Mutating an antibody Fv against a Devosia carrier domain

Target, a carrier domain-containing protein from Devosia: MSLDERACVIVGEALNCPGAIAIGADMSSVAAWDSLGHMAIVAGIENELGRNLTAEQIASITSVRRVAELLGG

Starting antibody Fv: VH: QVQLQQPGADLVRPGVSVKLSCKASGYTFTDSIMNWVKQRPGQGLEWIGMIFPLQGNARLSQKFKDKATLTVDKSSSTAYMQLSSPTSEDSAVYYCARIGLSTTVMDYWGQGTLVTVSA VL: DIVLTQSPASLTVSLGQRATISCRASKSVYYFGKNYLEWYQQKPGQPPKLLIYRASNLESGIPARFSGSGSRTDFTLTINPVEADDVATYYCQQLGVSSITFGGGTKLEIK

Structure prediction before any mutation:
């Protein structure tokens, strides 16, 4: 599974929108993406990586493409 | 070092909106999520909602979506909660509590503001 | 919303004995490999204080006589041995994908 596909899955599951999240989606295009949704996305990324993100990295998560970038290291 | 400073008390007239403050220090305000929690005398804890200070996005519990409004002032590192149309049911201690973005837990709490809605 | 049911509502134990507090969730709190279940202590006139995070991790500065266990829907806070300083109300809390909720609390007293 590509990093882009994996990012879409992580965000979709975190926001309770499985299968509905495209790689081009972001905070402005996804209504479920709010404060709690952001926290759920962070939990998904950290579980995937097996490590914690920095506060700067967490604050940068505003799009699915950014999630894919974080998954690639 | 992390501190969340809240006024100790606020006396409120029924129907007159009140805005509670929570001033953060000892950390980068935008690196956390601020939460508000209600506790009536002798009662348990109720989550009101949360706000992400960087974007200003907020999420409120269903019970409080028409009662509370959450805002932040990034320049003063202060979170606010406004209670609309207060009634005696709104008399409670209101805590602010942060969730650190890396920890994802409410690790620091303010001392709480006792709101009393006069009859 | 996930309902957290704590039992008992109150308990009385002797100094040096074990206290066990239960928290049952109406739905699993297990997300992305972690149980998002916290335990807090609240003494009269004070804000809650974090004891245990993610079901079983002891917060820094909390005595090792506090421990948490459980998974998915069934969780336990254990205090062993109980000391006088432990007189307080204890709350569980979950962080879900849609909301945060607290249990109803368990008041610990020493006989």
């Amino acid at each position: 599974m590509s990093l882009d596909e994996r990012a879409c899955v992580i965000v979709g599951e975190a926001l309770n929108c499985p299968g509905a999240i495209a790689i081009g989606a972001d905070m402005s295009s996804v209504a479920a993406w709010d404060s709690l949704g952001h926290m759920a996305i962070v939990a998904g990324i950290e579980n995937e990586l097996g490590r914690n993100l920095t506060a700067e990295q967490i604050a940068s998560i505003t799009s699915v493409r950014r999630v894919a970038e974080l998954l690639g290291g | 070092q992390v501190q969340l400073q809240q006024p100790g008390a606020d006396l409120v007239r029924p129907g007159v909106s009140v805005k509670l403050s929570c001033k953060a220090s000892g950390y980068t305000f935008t690196d956390s999520i601020m939460n508000w929690v209600k506790q009536r005398p002798g009662q348990g804890l109720e989550w009101i909602g949360m706000i992400f200070p960087l974007q200003g996005n907020a999420r409120l519990s269903q019970k409080f979506k028409d009662k509370a409004t959450l805002t932040v002032d990034k320049s003063s590192s202060t979170a606010y909660m406004q209670l609309s149309s207060p009634t005696s049911e709104d008399s409670a201690v209101y805590y602010c509590a942060r969730i650190g973005l890396s920890t994802t837990v409410m690790d620091y709490w303010g001392q709480g503001t006792l709101v009393t809605v006069s009859a | 919303d996930i309902v957290l049911t704590q039992s008992p509502a109150s308990l009385t134990v002797s100094l040096g004995q074990r206290a066990t507090i239960s928290c049952r969730a109406s739905k699993s709190v297990y997300y992305f490999g972690k149980n998002y279940l916290e335990w807090y202590q609240q003494k009269p006139g004070q804000p809650p204080k974090l004891l245990i995070y993610r079901a079983s991790n002891l917060e820094s500065g909390i005595p090792a006589r506090f421990s948490g266990s459980g998974s998915r829907t069934d969780f336990t806070l254990t205090i062993n041995p109980v000391e006088a300083d432990d007189v307080a109300t204890y709350y569980c809390q979950q962080l879900g994908v849609s909301s945060i909720t607290f249990g109803g609390g368990t008041k610990l007293e020493i006989k």

The site comprised helical residues I10, E13, A14, M27, S35 to A40, V42 to G44, E46, N47, A55, I58 and A59, with loop residues N16, A32 to D34, N52 and T62. Antibody residues are marked HC (heavy chain) or LC (light chain), and unmarked residues are the target's. Numbering is sequential along each chain.

All structures and effects on binding were computed from a model of the interface, not measured. Each mutant was built on and compared with the baseline, the best design up to that point. The starting Fv was the first baseline and could not be placed confidently on the target.

1. HC Q55F + T104F was predicted to improve binding, and became the baseline. A defined pose emerged, with HC F55 in CDR-H2 against M27, H38 and T62, and HC F104 in CDR-H3 against M39, V42 and A43. Replacing two polar side chains with aromatic rings plausibly suited these largely nonpolar patches, though their contributions were not separated.

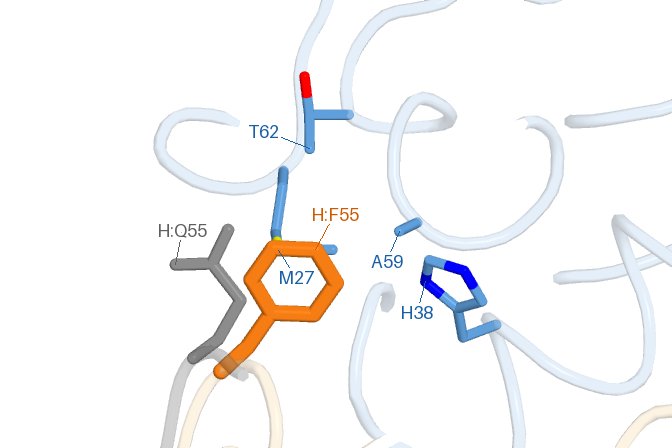
HC Q55F near M27, H38, A59 and T62, with the old side chain gray, the new one orange and target residues blue. In every panel, a dashed line is a polar contact in that particular model; the text counts only contacts that most of the models share.

2. The Fv was changed by HC G100T + F104M, and predicted binding strengthened, so both were kept. HC M104 covered M39, V42 and A43 as the ring had, while HC L101 gained contact with M39. Neither residue at HC 100 touched the target consistently. A more restrained CDR-H3 backbone or methionine's adaptable shape could have been responsible.

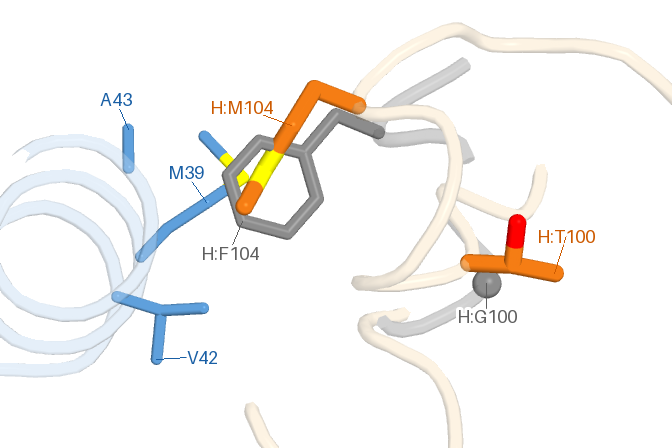
HC F104M + G100T with M39, V42 and A43.

3. The HC R59I + I99L mutant was expected to bind far worse, and its pose became uncertain. HC R59 had formed a salt bridge with D34, packed against D34 and L36, and made a backbone hydrogen bond to S35. Isoleucine could not supply that charge, but reshaping HC I99, which had lain against M39, may also have hurt.

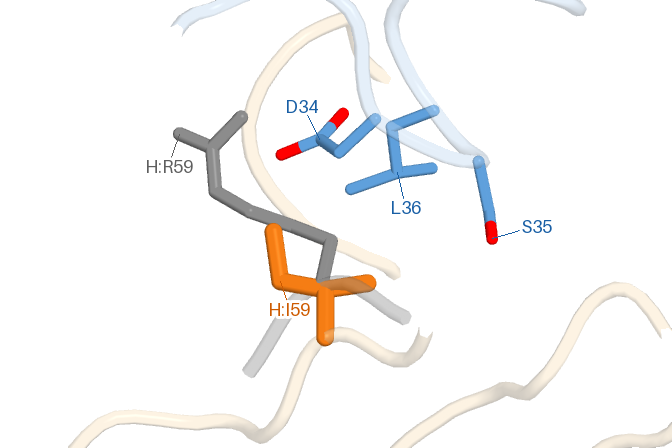
HC R59I near D34, S35 and L36.

4. HC L101D reduced predicted binding and left no reliable pose. The leucine in CDR-H3 had rested on M39 and I58. Aspartate probably fared poorly because burying a carboxylate there would strip away its water without offering a countercharge.

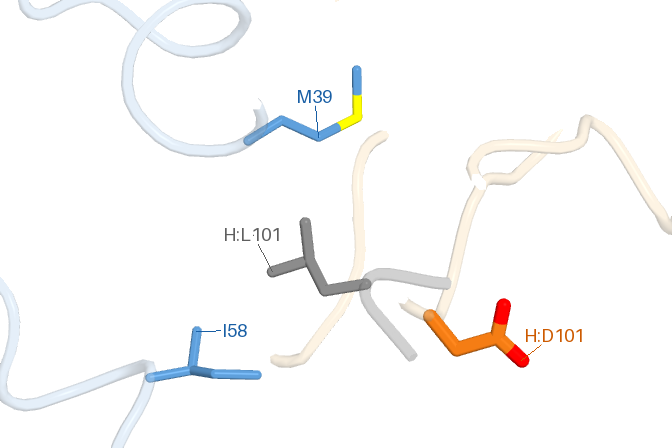
HC L101D by M39 and I58, overlaid on the baseline pose.

5. With HC M104G + LC V97H, predicted binding was impaired and the placement became doubtful. Glycine removed the side chain covering M39, V42 and A43, while histidine added bulk where LC V97 in CDR-L3 had met N16. Either could explain the decline.

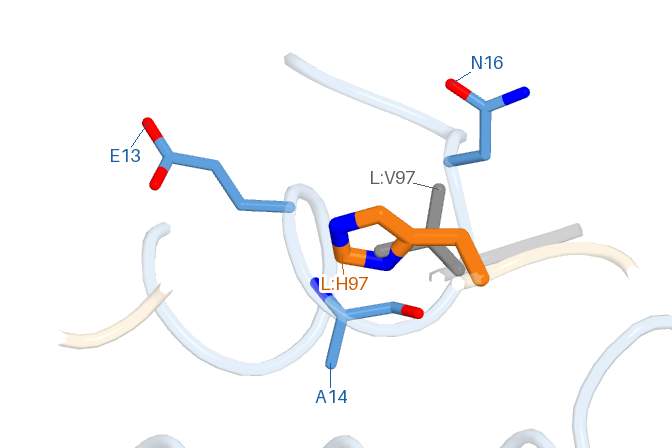
LC V97H near E13, A14 and N16.

6. The HC F55W + L101N mutant probably bound worse, according to the model, which found no convincing pose. Tryptophan enlarged the ring that had fitted against M27 and T62. Asparagine put a polar amide where leucine had met M39 and I58, a likely mismatch given the aspartate result.

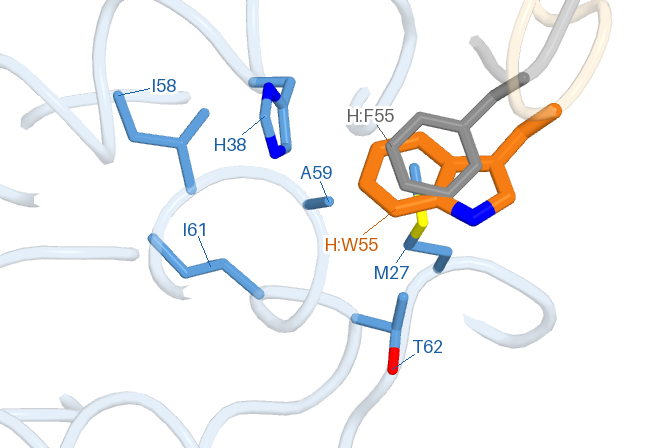
HC F55W among M27, H38, I58, A59, I61 and T62.

7. HC F55Y + LC S98H lowered predicted binding, and the pose was no longer dependable. Tyrosine added a hydroxyl to the ring facing M27 and T62, and histidine replaced a serine that had only grazed L36. Crowding at either spot was possible.

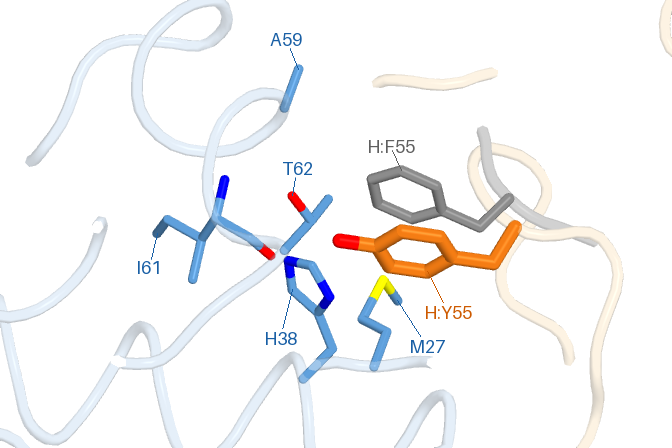
HC F55Y near M27, H38, A59, I61 and T62, overlaid on the baseline pose.

8. The next change was HC N57T + LC F32S, and weaker predicted binding followed, without a settled pose. HC N57 had lain against D34 and S35, while LC F32 in CDR-L1 had spanned E13, A14, A43, G44 and N47. Small alanine and glycine residues leave room for a ring to lie close to a helix, and serine presumably could not fill that space.

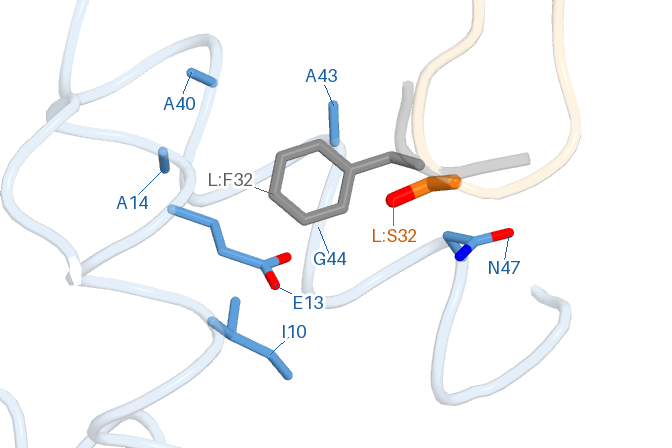
LC F32S near I10, E13, A14, A40, A43, G44 and N47, overlaid on the baseline pose.

9. The LC F32N mutant was likely to bind worse, by the model's estimate. The Fv adopted a different pose, in which the asparagine touched M27 and hydrogen-bonded to the backbones of M27 and W33. This single mutation suggested that the phenylalanine helped hold the earlier orientation, and that new polar contacts did not make up for it.

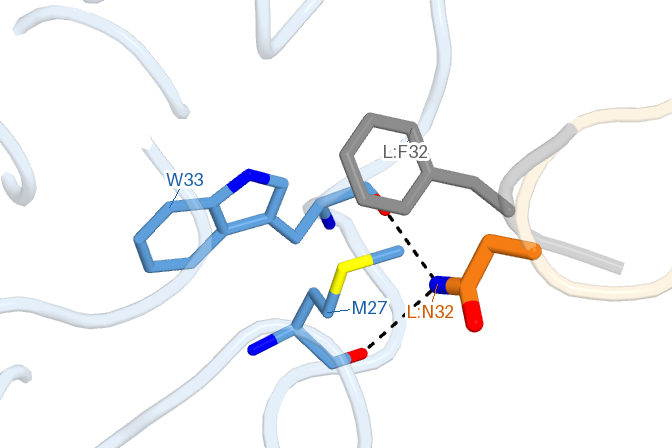
LC F32N with M27 and W33, with the baseline Fv overlaid on the mutant's pose.

10. HC R59Y + LC F32L sharply reduced predicted binding, and no trustworthy pose remained. Tyrosine lacked the charge that had paired with D34, and leucine lacked the flat face that had covered the patch around A14 and G44. The loss could not be divided between them.

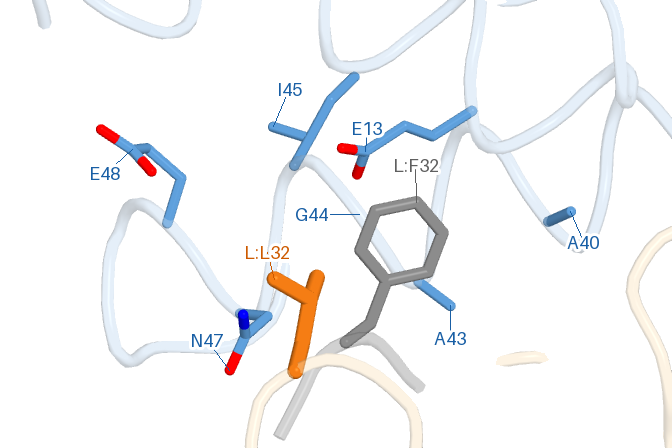
LC F32L near E13, A40, A43, G44, N47 and E48, overlaid on the baseline pose.

11. After HC F52L + M104L, the model indicated impaired binding. HC L52 in CDR-H2 kept the contact with H38 and added S35. However, HC L104 held only M39 and A43, losing V42, and HC L101 lost M39. Branched leucine may have covered this helix less well than the longer methionine, though losing the HC F52 ring could also have mattered.

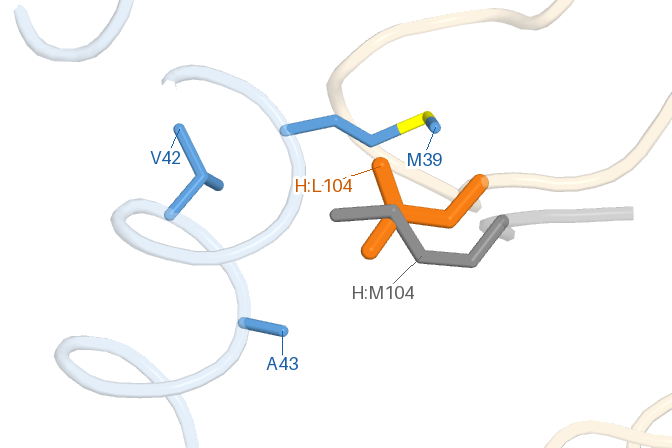
HC M104L with M39, V42 and A43.

12. The HC L54Y + L101N mutant was expected to bind worse and could not be positioned reliably. Tyrosine added bulk where HC L54 had touched A59. Asparagine again replaced the nonpolar contact with M39 and I58, making it the likelier culprit, though it was never tested alone.

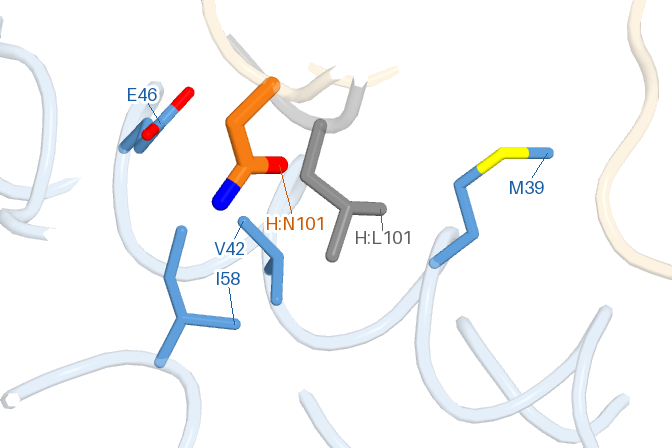
HC L101N near M39, V42, E46 and I58, overlaid on the baseline pose.

13. LC Y31F + S99A did essentially nothing to predicted binding and was not kept. LC F31 reached A40, whereas the tyrosine had made no consistent contact, and LC A99 brushed L36 as the serine had. Neither hydroxyl appeared important.

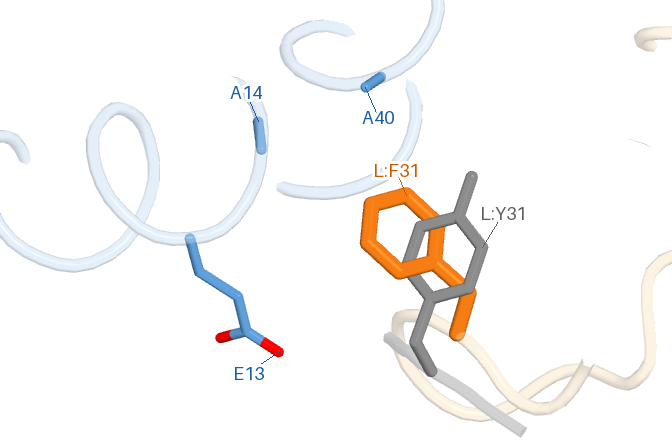
LC Y31F near E13, A14 and A40.

14. The Fv was changed by HC A58T alone, and predicted binding was enhanced, giving a new baseline. Both alanine and threonine only skimmed D34 and S35, so the contacts did not explain the gain. Threonine may have steadied CDR-H2 between HC N57 and HC R59.

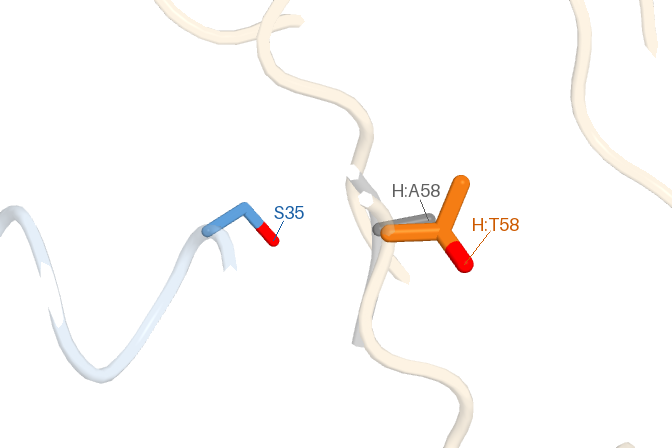
HC A58T near S35.

15. The HC I33T + L101F mutant was predicted to bind far better and became the baseline. HC F101 retained M39 and I58 and extended to H38 and V42, while the smaller HC T33 in CDR-H1 still touched M39. HC M50 gained a backbone hydrogen bond to S35, although it and LC L95 lost M39, and HC F55 lost H38. The ring plausibly filled the hydrophobic patch more fully, perhaps with threonine making room, but neither mutation was tested separately.

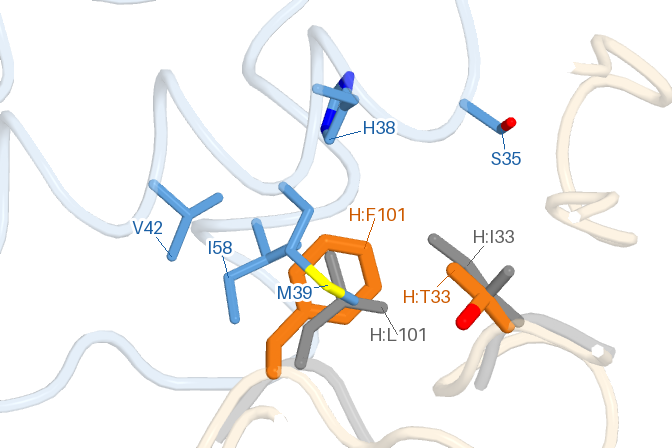
HC L101F + I33T with S35, H38, M39, V42 and I58.

16. HC F55Y + N57T greatly weakened predicted binding. HC Y55 kept M27 and T62 and added a hydrogen bond to the A59 backbone, and HC M50 regained M39. HC T57 kept D34 but lost S35. That loss, or the cost of burying a hydroxyl, may have outweighed the new bond.

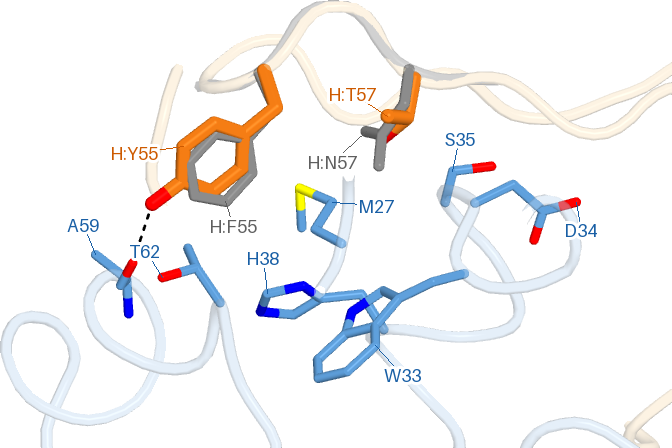
HC F55Y + N57T near M27, W33, D34, S35, H38, A59 and T62.

17. With LC Y36H + S99L came a severe drop in predicted binding. Histidine lost the light touch of LC Y36 on A43, LC L99 grazed L36 as serine had, and HC M50 regained M39. These small shifts did not account for so large a decline.

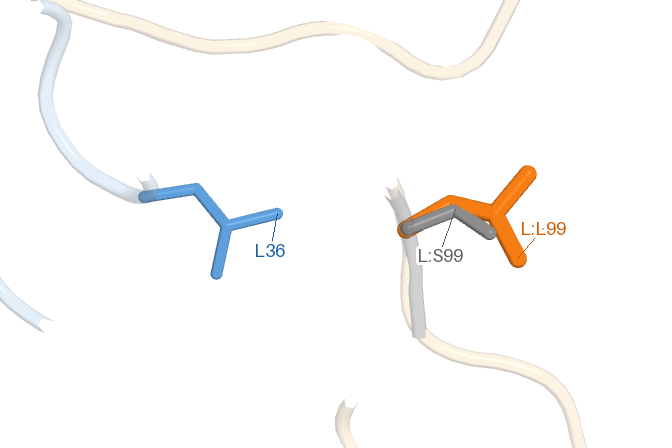
LC S99L near L36.

18. The HC R59L + LC F32W mutant was expected to bind much worse. HC L59 preserved the packing on D34 and L36 and the backbone bond to S35, but not the salt bridge. LC W32 traded E13 for A40, and HC M104 lost V42. New contacts elsewhere, including a hydrogen bond from HC N57 to the D34 backbone, did not compensate. The missing charge was a plausible cause, as was the oversized ring.

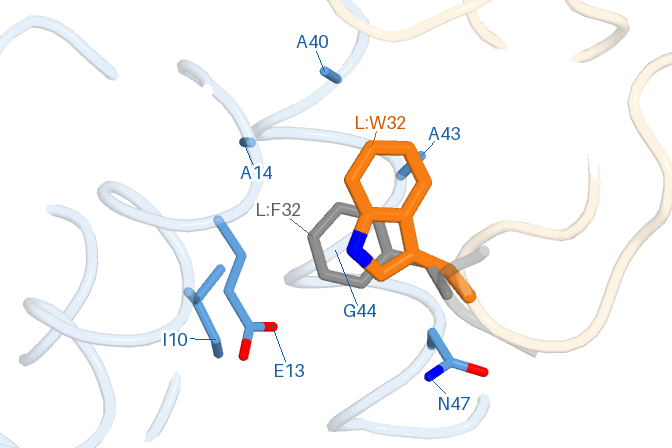
LC F32W among I10, E13, A14, A40, A43, G44 and N47.

The best design was mutant 15, carrying HC I33T + Q55F + A58T + G100T + L101F + T104M relative to the start. It had a confidently modelled interface and far better predicted binding than the starting Fv.

Final sequence: VH: QVQLQQPGADLVRPGVSVKLSCKASGYTFTDSTMNWVKQRPGQGLEWIGMIFPLFGNTRLSQKFKDKATLTVDKSSSTAYMQLSSPTSEDSAVYYCARITFSTMVMDYWGQGTLVTVSA VL: DIVLTQSPASLTVSLGQRATISCRASKSVYYFGKNYLEWYQQKPGQPPKLLIYRASNLESGIPARFSGSGSRTDFTLTINPVEADDVATYYCQQLGVSSITFGGGTKLEIK

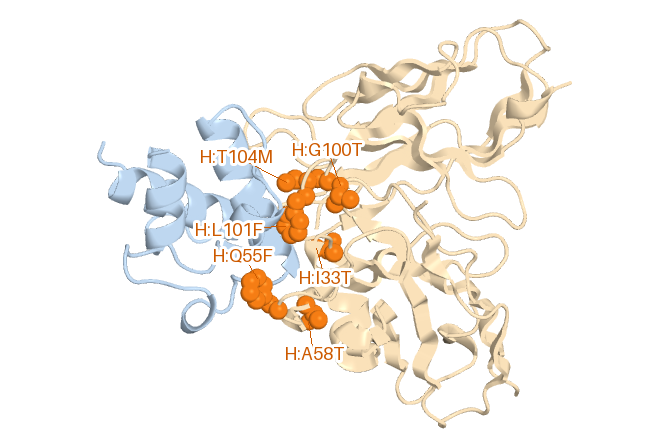
The final complex, with the target pale blue, the Fv pale orange and mutated side chains as orange spheres.

The predictions favored nonpolar coverage of the helix around M39. Phenylalanine at HC 101 reached H38, M39, V42 and I58, and methionine at HC 104 covered M39, V42 and A43, with HC T33 and HC I99 also against M39. Phenylalanine was preferred on two flanking patches, at HC 55 against M27 and T62, and at LC 32 over A14, A43 and G44. At the polar edge, the favored arrangement paired HC R59 with D34 and kept HC N57 beside D34 and S35. Threonines at HC 58 and HC 100 accompanied gains with little or no direct contact.

The predictions argued against charged or polar residues at HC 101, glycine or leucine at HC 104, tyrosine or tryptophan at HC 55, and replacing LC F32 or HC R59. Of these, only HC L101D and LC F32N were tested singly, so the rest are less certain. An extra contact or hydrogen bond was not in itself a sign of better predicted binding.